# Shaping a minibinder for a hydrogenase maturation protease

A tryptophan sits in a loop at one side of our site on the hydrogenase maturation protease from Carboxydocella. Beside it runs a beta strand, followed by a helix bearing both acidic and aromatic side chains. We start with a 76-residue minibinder that meets this surface with two helices and the loop between them.

Target sequence: MAKPVVLGLGNPLYRDEGIGIHLLQRLRQSGLASQIKLVDGGTGGLSLLPVIETAAQLLIIDAVNWDKPPGTVGLFSYEQLIQLARPRLSPHQVALADLLALACWRGKLPPDLVLLGIQPADIRPGLELSPQVKAAIPVALEQVYDIIAFYFGAGWHC

Starting binder: SLEEKAELYKELRREVLKLMREGKVKPGEPFEGPASIAAAMAENAPGALSEEELEKELDGYIEELKKIIEENKKLQ

A model of the two together, with the target as the first chain:
């Protein structure tokens, strides 16, 4: 069976905008690494469409602004993601939403698709995550594990 | 204790994820985790909540998850 795909998005040169990439690097060094396909999507573009359309199970990790306290971790369905207020989205999140809508229109949206969003505190230039987003890393990693184990595949319990 | 509530929250979250997989639950809002737990783990971070405040926030999430699970069982 095809492995779940975990797609990390963001720009690590802009502090919390890099959380998706930072989590990807943590996952590469974890016990999950052999069970998932890790994709560094950067800030995206049309080159992500084949990744999206060929995945059976897709988890996207990115910074998402939905007016919650910084460090809040949320799980979004495709429908919830496209309902987010556009003025609050970064350019790469607008591009992602458009790509997902295109995949959906083409009938190729993955049947098992979730976005793990982390509310940023600080997206200025810089390499370090804010304290709030850094503190969210263990919580976010546990949710990745839970999504893979309990949402994507029951066979992992055996 | 805070640890016990965090563990209960995690268990309830896993149950809701299974229900979502089975198509039995489709939450109307994003499925949120508590930012306050993240803040507690970085106790030097600005705006960190007290243990008591964190427990209250977890109580809210636990109650919402229990409600989702219970309502699904009654609709069977």
């Amino acid at each position: 069976m095809a492995k779940p795909v975990v797609l990390g998005l963001g720009n690590p040169l802009y502090r919390d905008e890099g959380i998706g990439i930072h989590l990807l690097q943590r996952l590469r060094q974890s016990g999950l690494a052999s069970q998932i396909k890790l994709v560094d999507g950067g800030t995206g573009g049309l080159s992500l469409l084949p990744v999206i359309e060929t995945a059976a199970q897709l988890l996207i990790i990115d910074a998402v602004n939905w007016d919650k306290p910084p460090g809040t971790v949320g799980l979004f369905s495709y429908e919830q993601l496209i309902q987010l207020a556009r003025p609050r989205l970064s350019p790469h999140q607008v591009a992602l939403a458009d790509l997902l809508a295109l995949a959906c229109w083409r009938g190729k949206l993955p049947p098992d698709l979730v976005l793990l969003g982390i509310q940023p505190a600080d997206i200025r230039p810089g390499l370090e995550l804010s304290p709030q987003v850094k503190a969210a890393i263990p919580v976010a990693l546990e949710q990745v594990y839970d999504i893979i184990a309990f949402y994507f595949g029951a066979g992992w319990h055996c | 204790s805070l640890e016990e509530k965090a563990e209960l929250y995690k268990e309830l979250r896993r149950e809701v994820l299974k229900l979502m997989r089975e198509g039995k639950v489709k939450p109307g809002e994003p499925f949120e985790g508590p930012a306050s737990i993240a803040a507690a783990m970085a106790e030097n971070a600005p705006g960190a909540l007290s243990e008591e405040e964190l427990e209250k926030e977890l109580d809210g999430y636990i109650e919402e998850l229990k409600k989702i699970i219970e309502e699904n069982k009654k609709l069977q």

All structures and outcomes here are computed, and none comes from an experiment. Each variant is made from, and compared with, the best design so far, called the working design. Every mutation is in the binder, and residues numbered above 60 in this discussion belong to the target.

1. Q: What does P27->N/P30->Y/A38->V/P46->S do across the binder's loops and second helix?

A: This variant is expected to be a weaker binder. It has no reliable pose, leaving it unclear what becomes of P27's backbone hydrogen bond to target Q80, P30's contact with F76, or A38's with A135 and A136. Losing three prolines may loosen the loops, but no single mutation can be blamed.

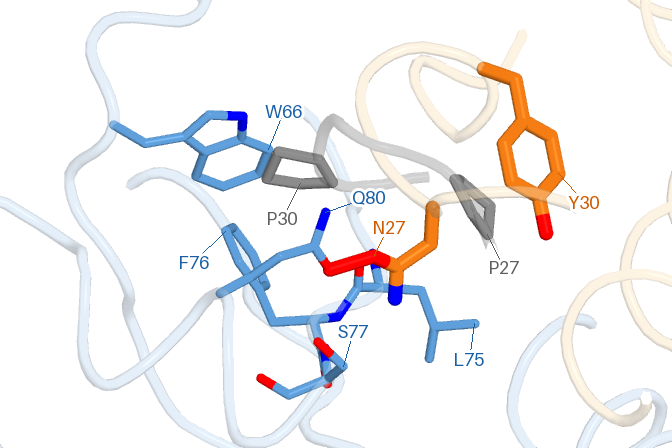
P27->N and P30->Y near target F76 and Q80, with old side chains in gray, new ones in orange and target residues in blue. Each close-up shows one of several predicted models, with close polar atoms joined by dashes; the discussion ignores those that don't recur across predictions.

2. Q: How does K10->R fare in the first helix?

A: Predicted affinity stays about level. The lysine only grazes target E142, whereas arginine forms a salt bridge with it. That added pairing is not enough to displace the starting design.

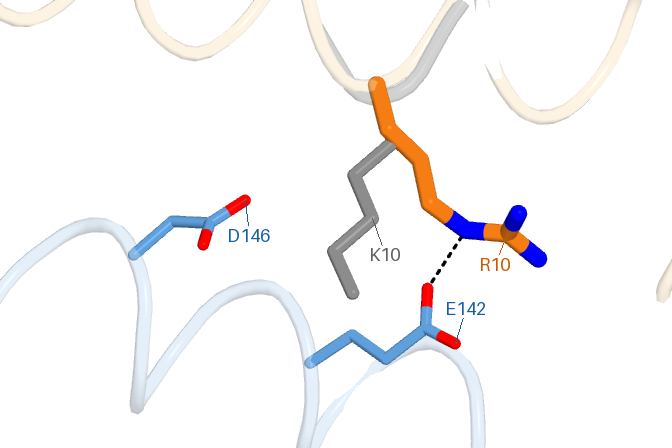
K10->R beside target E142 and D146.

3. Q: What comes of P27->L/E29->N/G33->L/M41->V?

A: Little change in affinity is expected, although the pose shifts. L27 keeps the bond to target Q80 and lies against L75, F76 and S77. However, N29 loses its own bond to Q80, L33 and V41 find no lasting partners, and the backbone bonds to V73 and L75 disappear. Gains and losses may cancel.

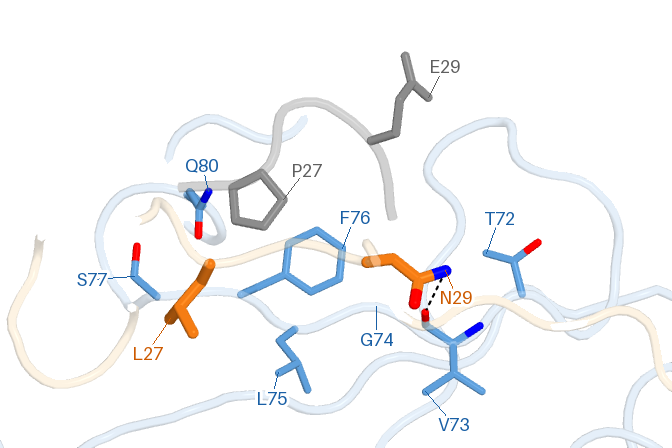
P27->L and E29->N near target L75, F76 and Q80, with the old binder laid onto the new pose.

4. Q: What happens with F31->Y in the connecting loop?

A: The added hydroxyl is expected to reduce affinity. F31 rests on target L75 and bonds to it backbone to backbone, while the tyrosine variant cannot be placed with confidence. One possibility is that the hydroxyl lacks a partner in this version of the loop.

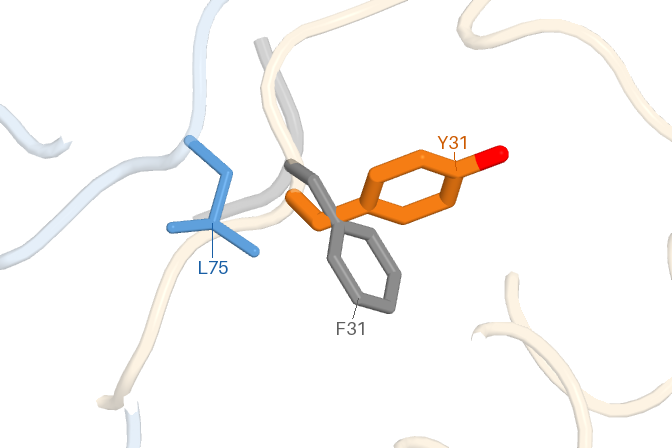
F31->Y next to target L75.

5. Q: And L17->I, in the first helix?

A: We expect a weaker binder. L17 lies against target D146 and Y151, but no dependable pose emerges with isoleucine. The two are the same size, so shape is the likely issue: isoleucine branches closer to the backbone and suits a helix less well.

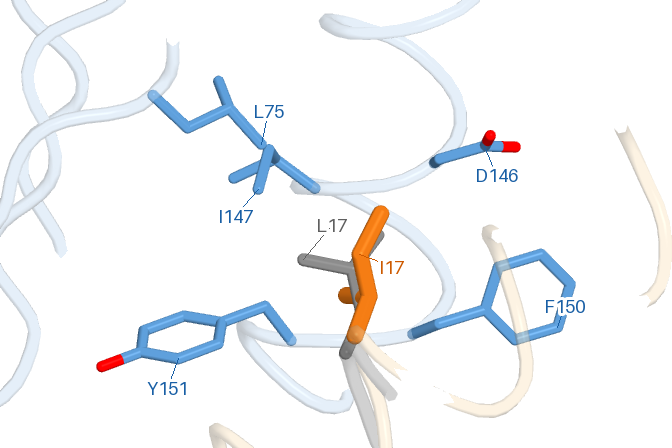
L17->I among target D146, I147 and Y151.

6. Q: What is the effect of G33->A in the loop?

A: Affinity is expected to be essentially unchanged. Alanine preserves the backbone bond to target V73, while binder E32 gains contact with T72 and A35 with G71. The position evidently has room for a side chain, but the starting design remains our reference.

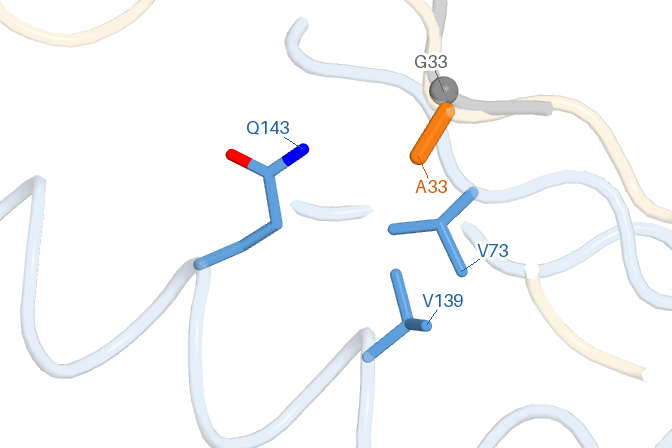
G33->A near target V73, V139 and Q143.

7. Q: Where does R13->N/R14->W/L17->P/E32->I lead?

A: It is expected to reduce affinity sharply, and no credible pose remains. The mutations remove the side chains behind three salt bridges, from R13 and R14 to target D146 and from E32 to K68. They also put a proline inside a helix. Any of these could contribute.

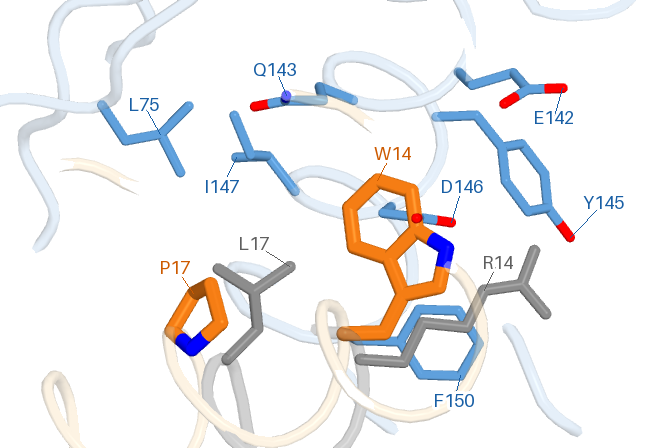
R14->W and L17->P near target D146, I147 and F150, with the variant laid onto the earlier pose.

8. Q: How does the loop respond to P30->N?

A: The variant is expected to bind about as well as before. Proline's contact with target F76 gives way to glancing touches on five residues, and binder E29 loses its bond to Q80. New contacts elsewhere, including L17 with target I147, may compensate. The mutation is not kept.

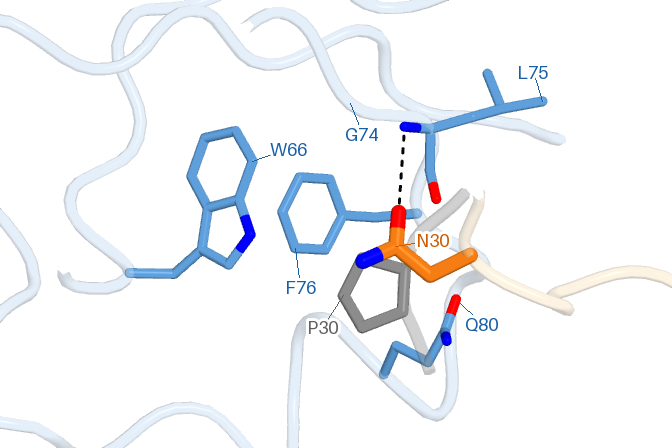
P30->N near target W66, F76 and Q80.

9. Q: What about K10->R/R14->I/F31->Y/G33->I?

A: This is expected to be a much stronger binder, and it becomes the working design. R10 forms salt bridges with target E142 and D146, while R13 and position 14 give up theirs to D146. I14 still lies against D146 and F150. In the loop, Y31 hydrogen-bonds to Q143, and I33 keeps the backbone bond to V73 while adding side-chain contact with V139 and Q143. Alone, K10->R was neutral and F31->Y unfavorable, so context may matter, but no one mutation can take the credit.

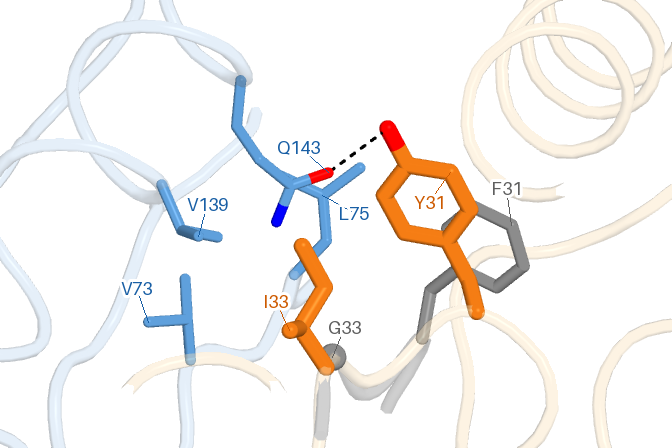
G33->I and F31->Y with target V73, L75, V139 and Q143.

10. Q: How does A38->V do by itself in the second helix?

A: It is expected to enhance affinity, and we carry it forward. Valine meets the same target residues as alanine, A136 and V139, and probably fills this nonpolar spot more completely. Binder Y31 also recovers a backbone bond to L75, while E32 loses a hydrogen bond to W66. The first variant included this mutation too, showing how a group can hide a useful change.

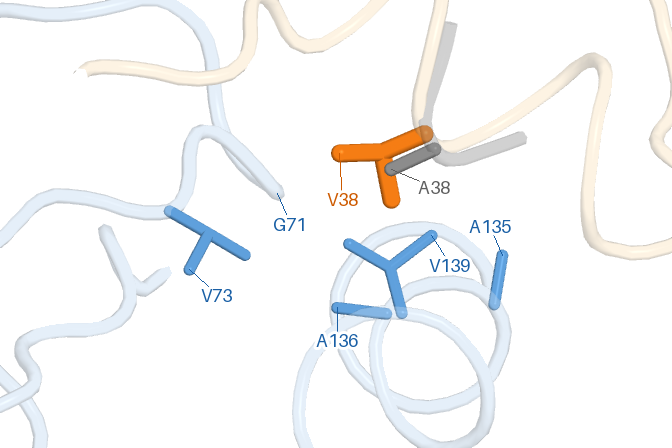
A38->V facing target A136 and V139.

11. Q: What follows from E32->N in the loop?

A: A stronger binder is expected, so N32 joins the working design. Glutamate touched target W66 and T72 and formed a salt bridge with K68. The shorter, neutral asparagine instead lies against G74 and hydrogen-bonds to the backbone of L75, as binder Y31 loses its backbone bond there. A bond to the strand may be worth more than a salt bridge to a flexible lysine.

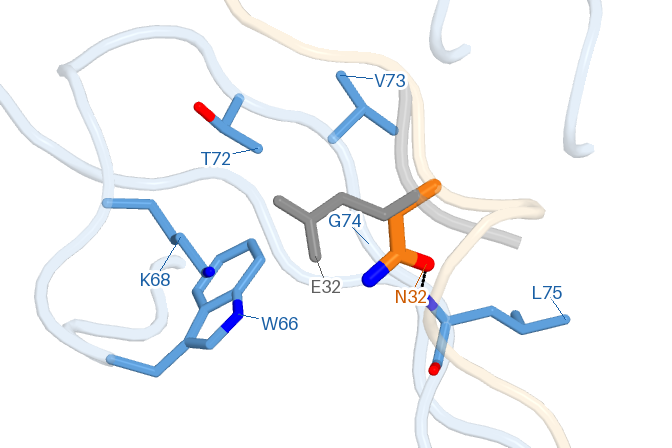
E32->N near target K68, G74 and L75.

12. Q: Staying with the second helix, what does V38->M do?

A: Methionine is expected to reduce affinity greatly. It still touches target A136 and V139, and the only contact lost is between binder A35 and G71, which hardly explains so large a drop. Perhaps a space that valine fills better than alanine is too shallow for a long side chain.

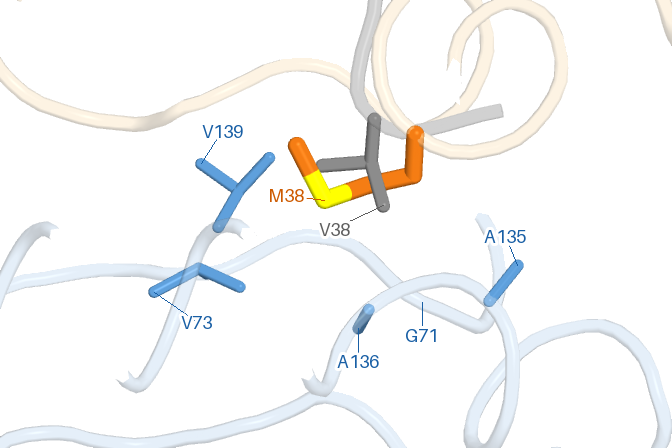
V38->M facing target A136 and V139, with G71 nearby.

13. Q: How does M20->V turn out, late in the first helix?

A: The variant is expected to be a weaker binder. Both residues touch target Y151. Binder A35 loses G71, but P27 gains contact with Q80 and E29 a salt bridge with K68, so the contacts give no clear cause. The shorter valine may cover the tyrosine ring less well.

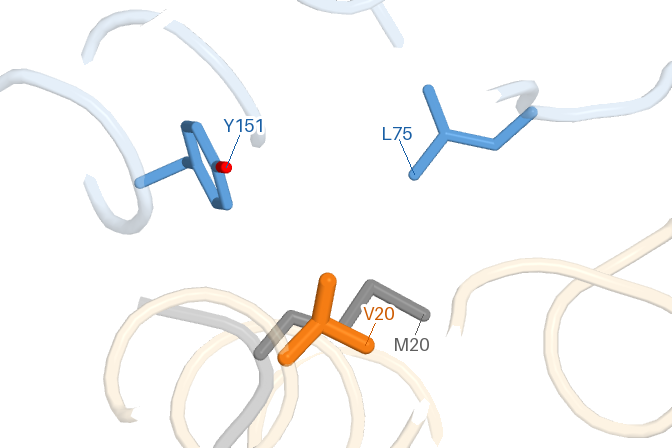
M20->V near target L75 and Y151.

14. Q: What is the result of R10->E?

A: A far weaker binder is expected, with no trustworthy pose. R10 pairs with target E142 and D146. Glutamate would bring a third negative charge to those two, so repulsion is the likely explanation.

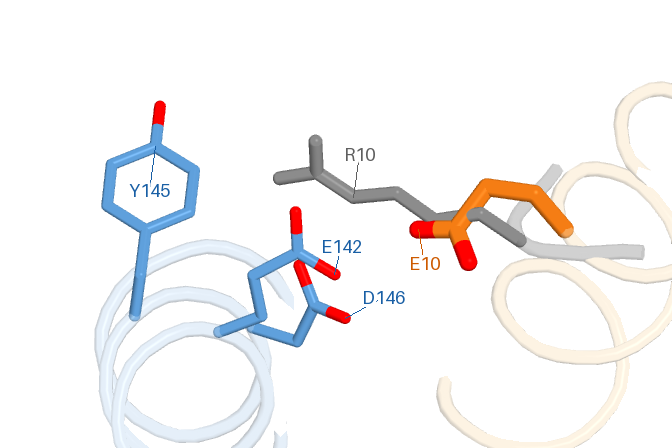
R10->E beside target E142 and D146.

15. Q: What do we get from L17->V/E29->T/Y31->K/A42->S?

A: Predicted affinity falls steeply, and the binder's placement becomes uncertain. The variant replaces the leucine that touches target D146, I147 and Y151, along with the tyrosine that links L75 and Q143. E29 only brushed K68, and A42 rested on A135. Positions 17 and 31 are plausible causes, but neither is isolated here.

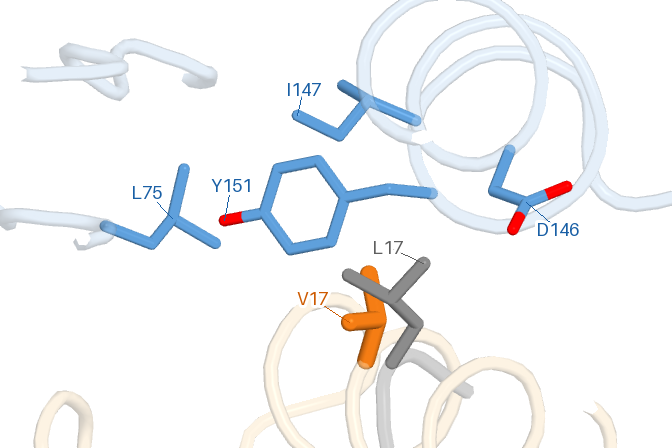
L17->V near target D146, I147 and Y151, with the variant laid onto the earlier pose.

16. Q: What does P27->R mean for the loop?

A: It is expected to reduce affinity substantially. Proline nestles against target L75, F76 and S77, with a backbone bond to Q80, whereas arginine holds no lasting contact. Binder N32 also loses G74 and L75, although Y31 regains its backbone bond. Since leucine kept these position 27 contacts in variant 3, the spot seems to prefer a nonpolar residue.

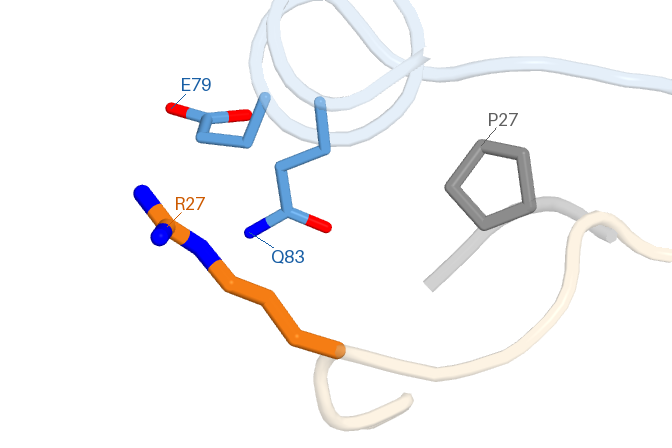
P27->R near target E79 and Q83, with the old binder laid onto the new pose.

17. Q: How does I14->F fare in the first helix?

A: We expect a much weaker binder. Isoleucine touches target D146 and F150, but phenylalanine keeps only D146. Binder R10 loses its salt bridge to D146, and L17 loses I147. The rigid ring may disturb how the whole helix sits.

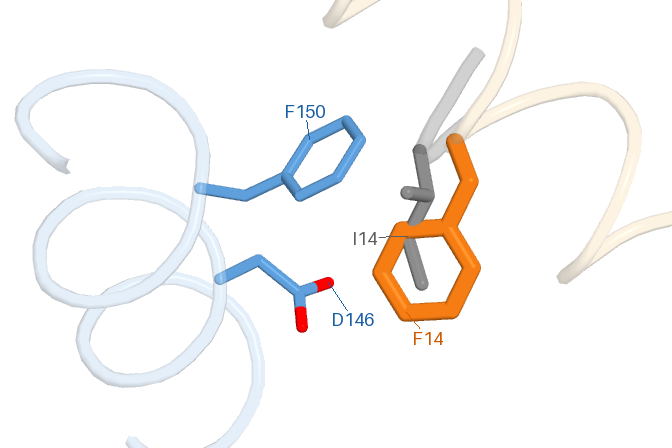
I14->F beside target D146 and F150.

18. Q: And I14->L, at the same position?

A: Expected affinity is about the same. Leucine retains both D146 and F150 on the target, although binder L17 again loses I147. Either aliphatic shape seems to fit, and I14 stays.

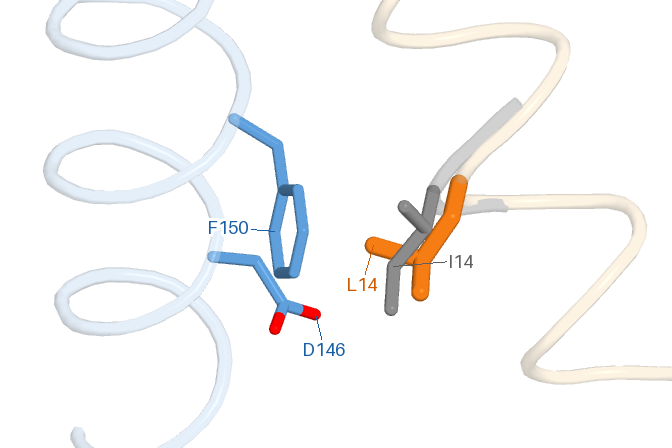
I14->L beside target D146 and F150.

19. Q: What does A42->S change in the second helix?

A: It makes no appreciable difference to predicted affinity. Serine rests on target A135 just as alanine does, suggesting that this mutation was not the main problem in variant 15. The working design keeps A42.

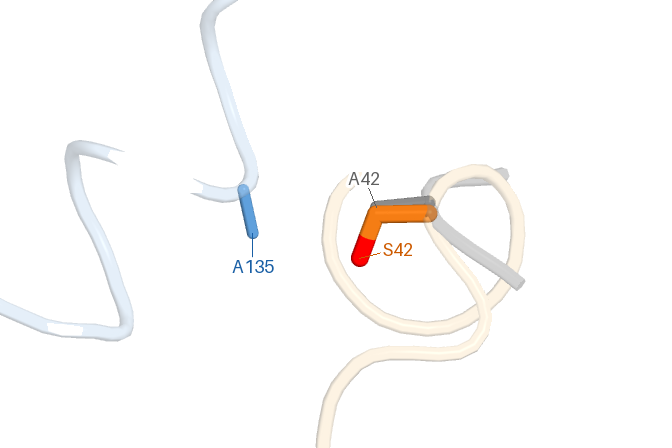
A42->S next to target A135.

The best design overall is variant 11, carrying K10->R/R14->I/F31->Y/E32->N/G33->I/A38->V. It has a confidently modelled interface and is expected to be a much stronger binder than the starting design.

Final binder: SLEEKAELYRELRIEVLKLMREGKVKPGEPYNIPASIVAAMAENAPGALSEEELEKELDGYIEELKKIIEENKKLQ

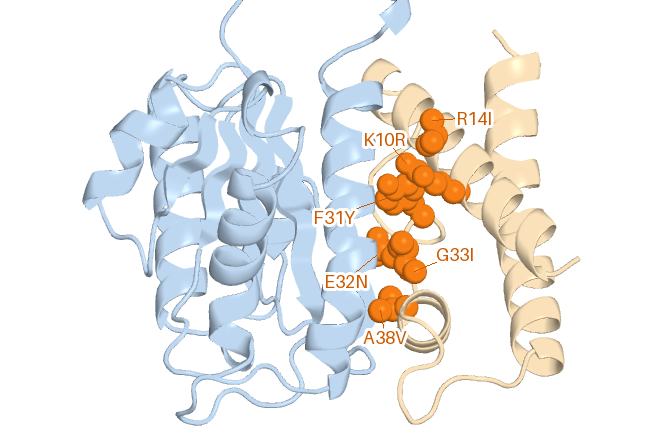
The final complex, with the target in pale blue, the binder in pale orange and side chains that differ from the start as orange spheres.

So what does this target want? Along the binder's first helix, the predictions favor a positive charge at position 10 facing target E142 and D146, isoleucine or leucine at 14 against F150, and leucine at 17 and methionine at 20 against Y151. In the loop, they favor a nonpolar residue such as proline at 27 beside target F76, and asparagine at 32 bonding to the L75 backbone. Tyrosine at 31 and isoleucine at 33 both reach target Q143, with I33 also bonding to the V73 backbone, though their support comes only as part of a combination. In the second helix, valine at 38 is preferred against target A136 and V139, while 42 accepts alanine or serine.

The predictions argue against an acid at binder position 10, an aromatic ring at 14, branching close to the backbone at 17 or 20, arginine at 27, and a long side chain such as methionine at 38.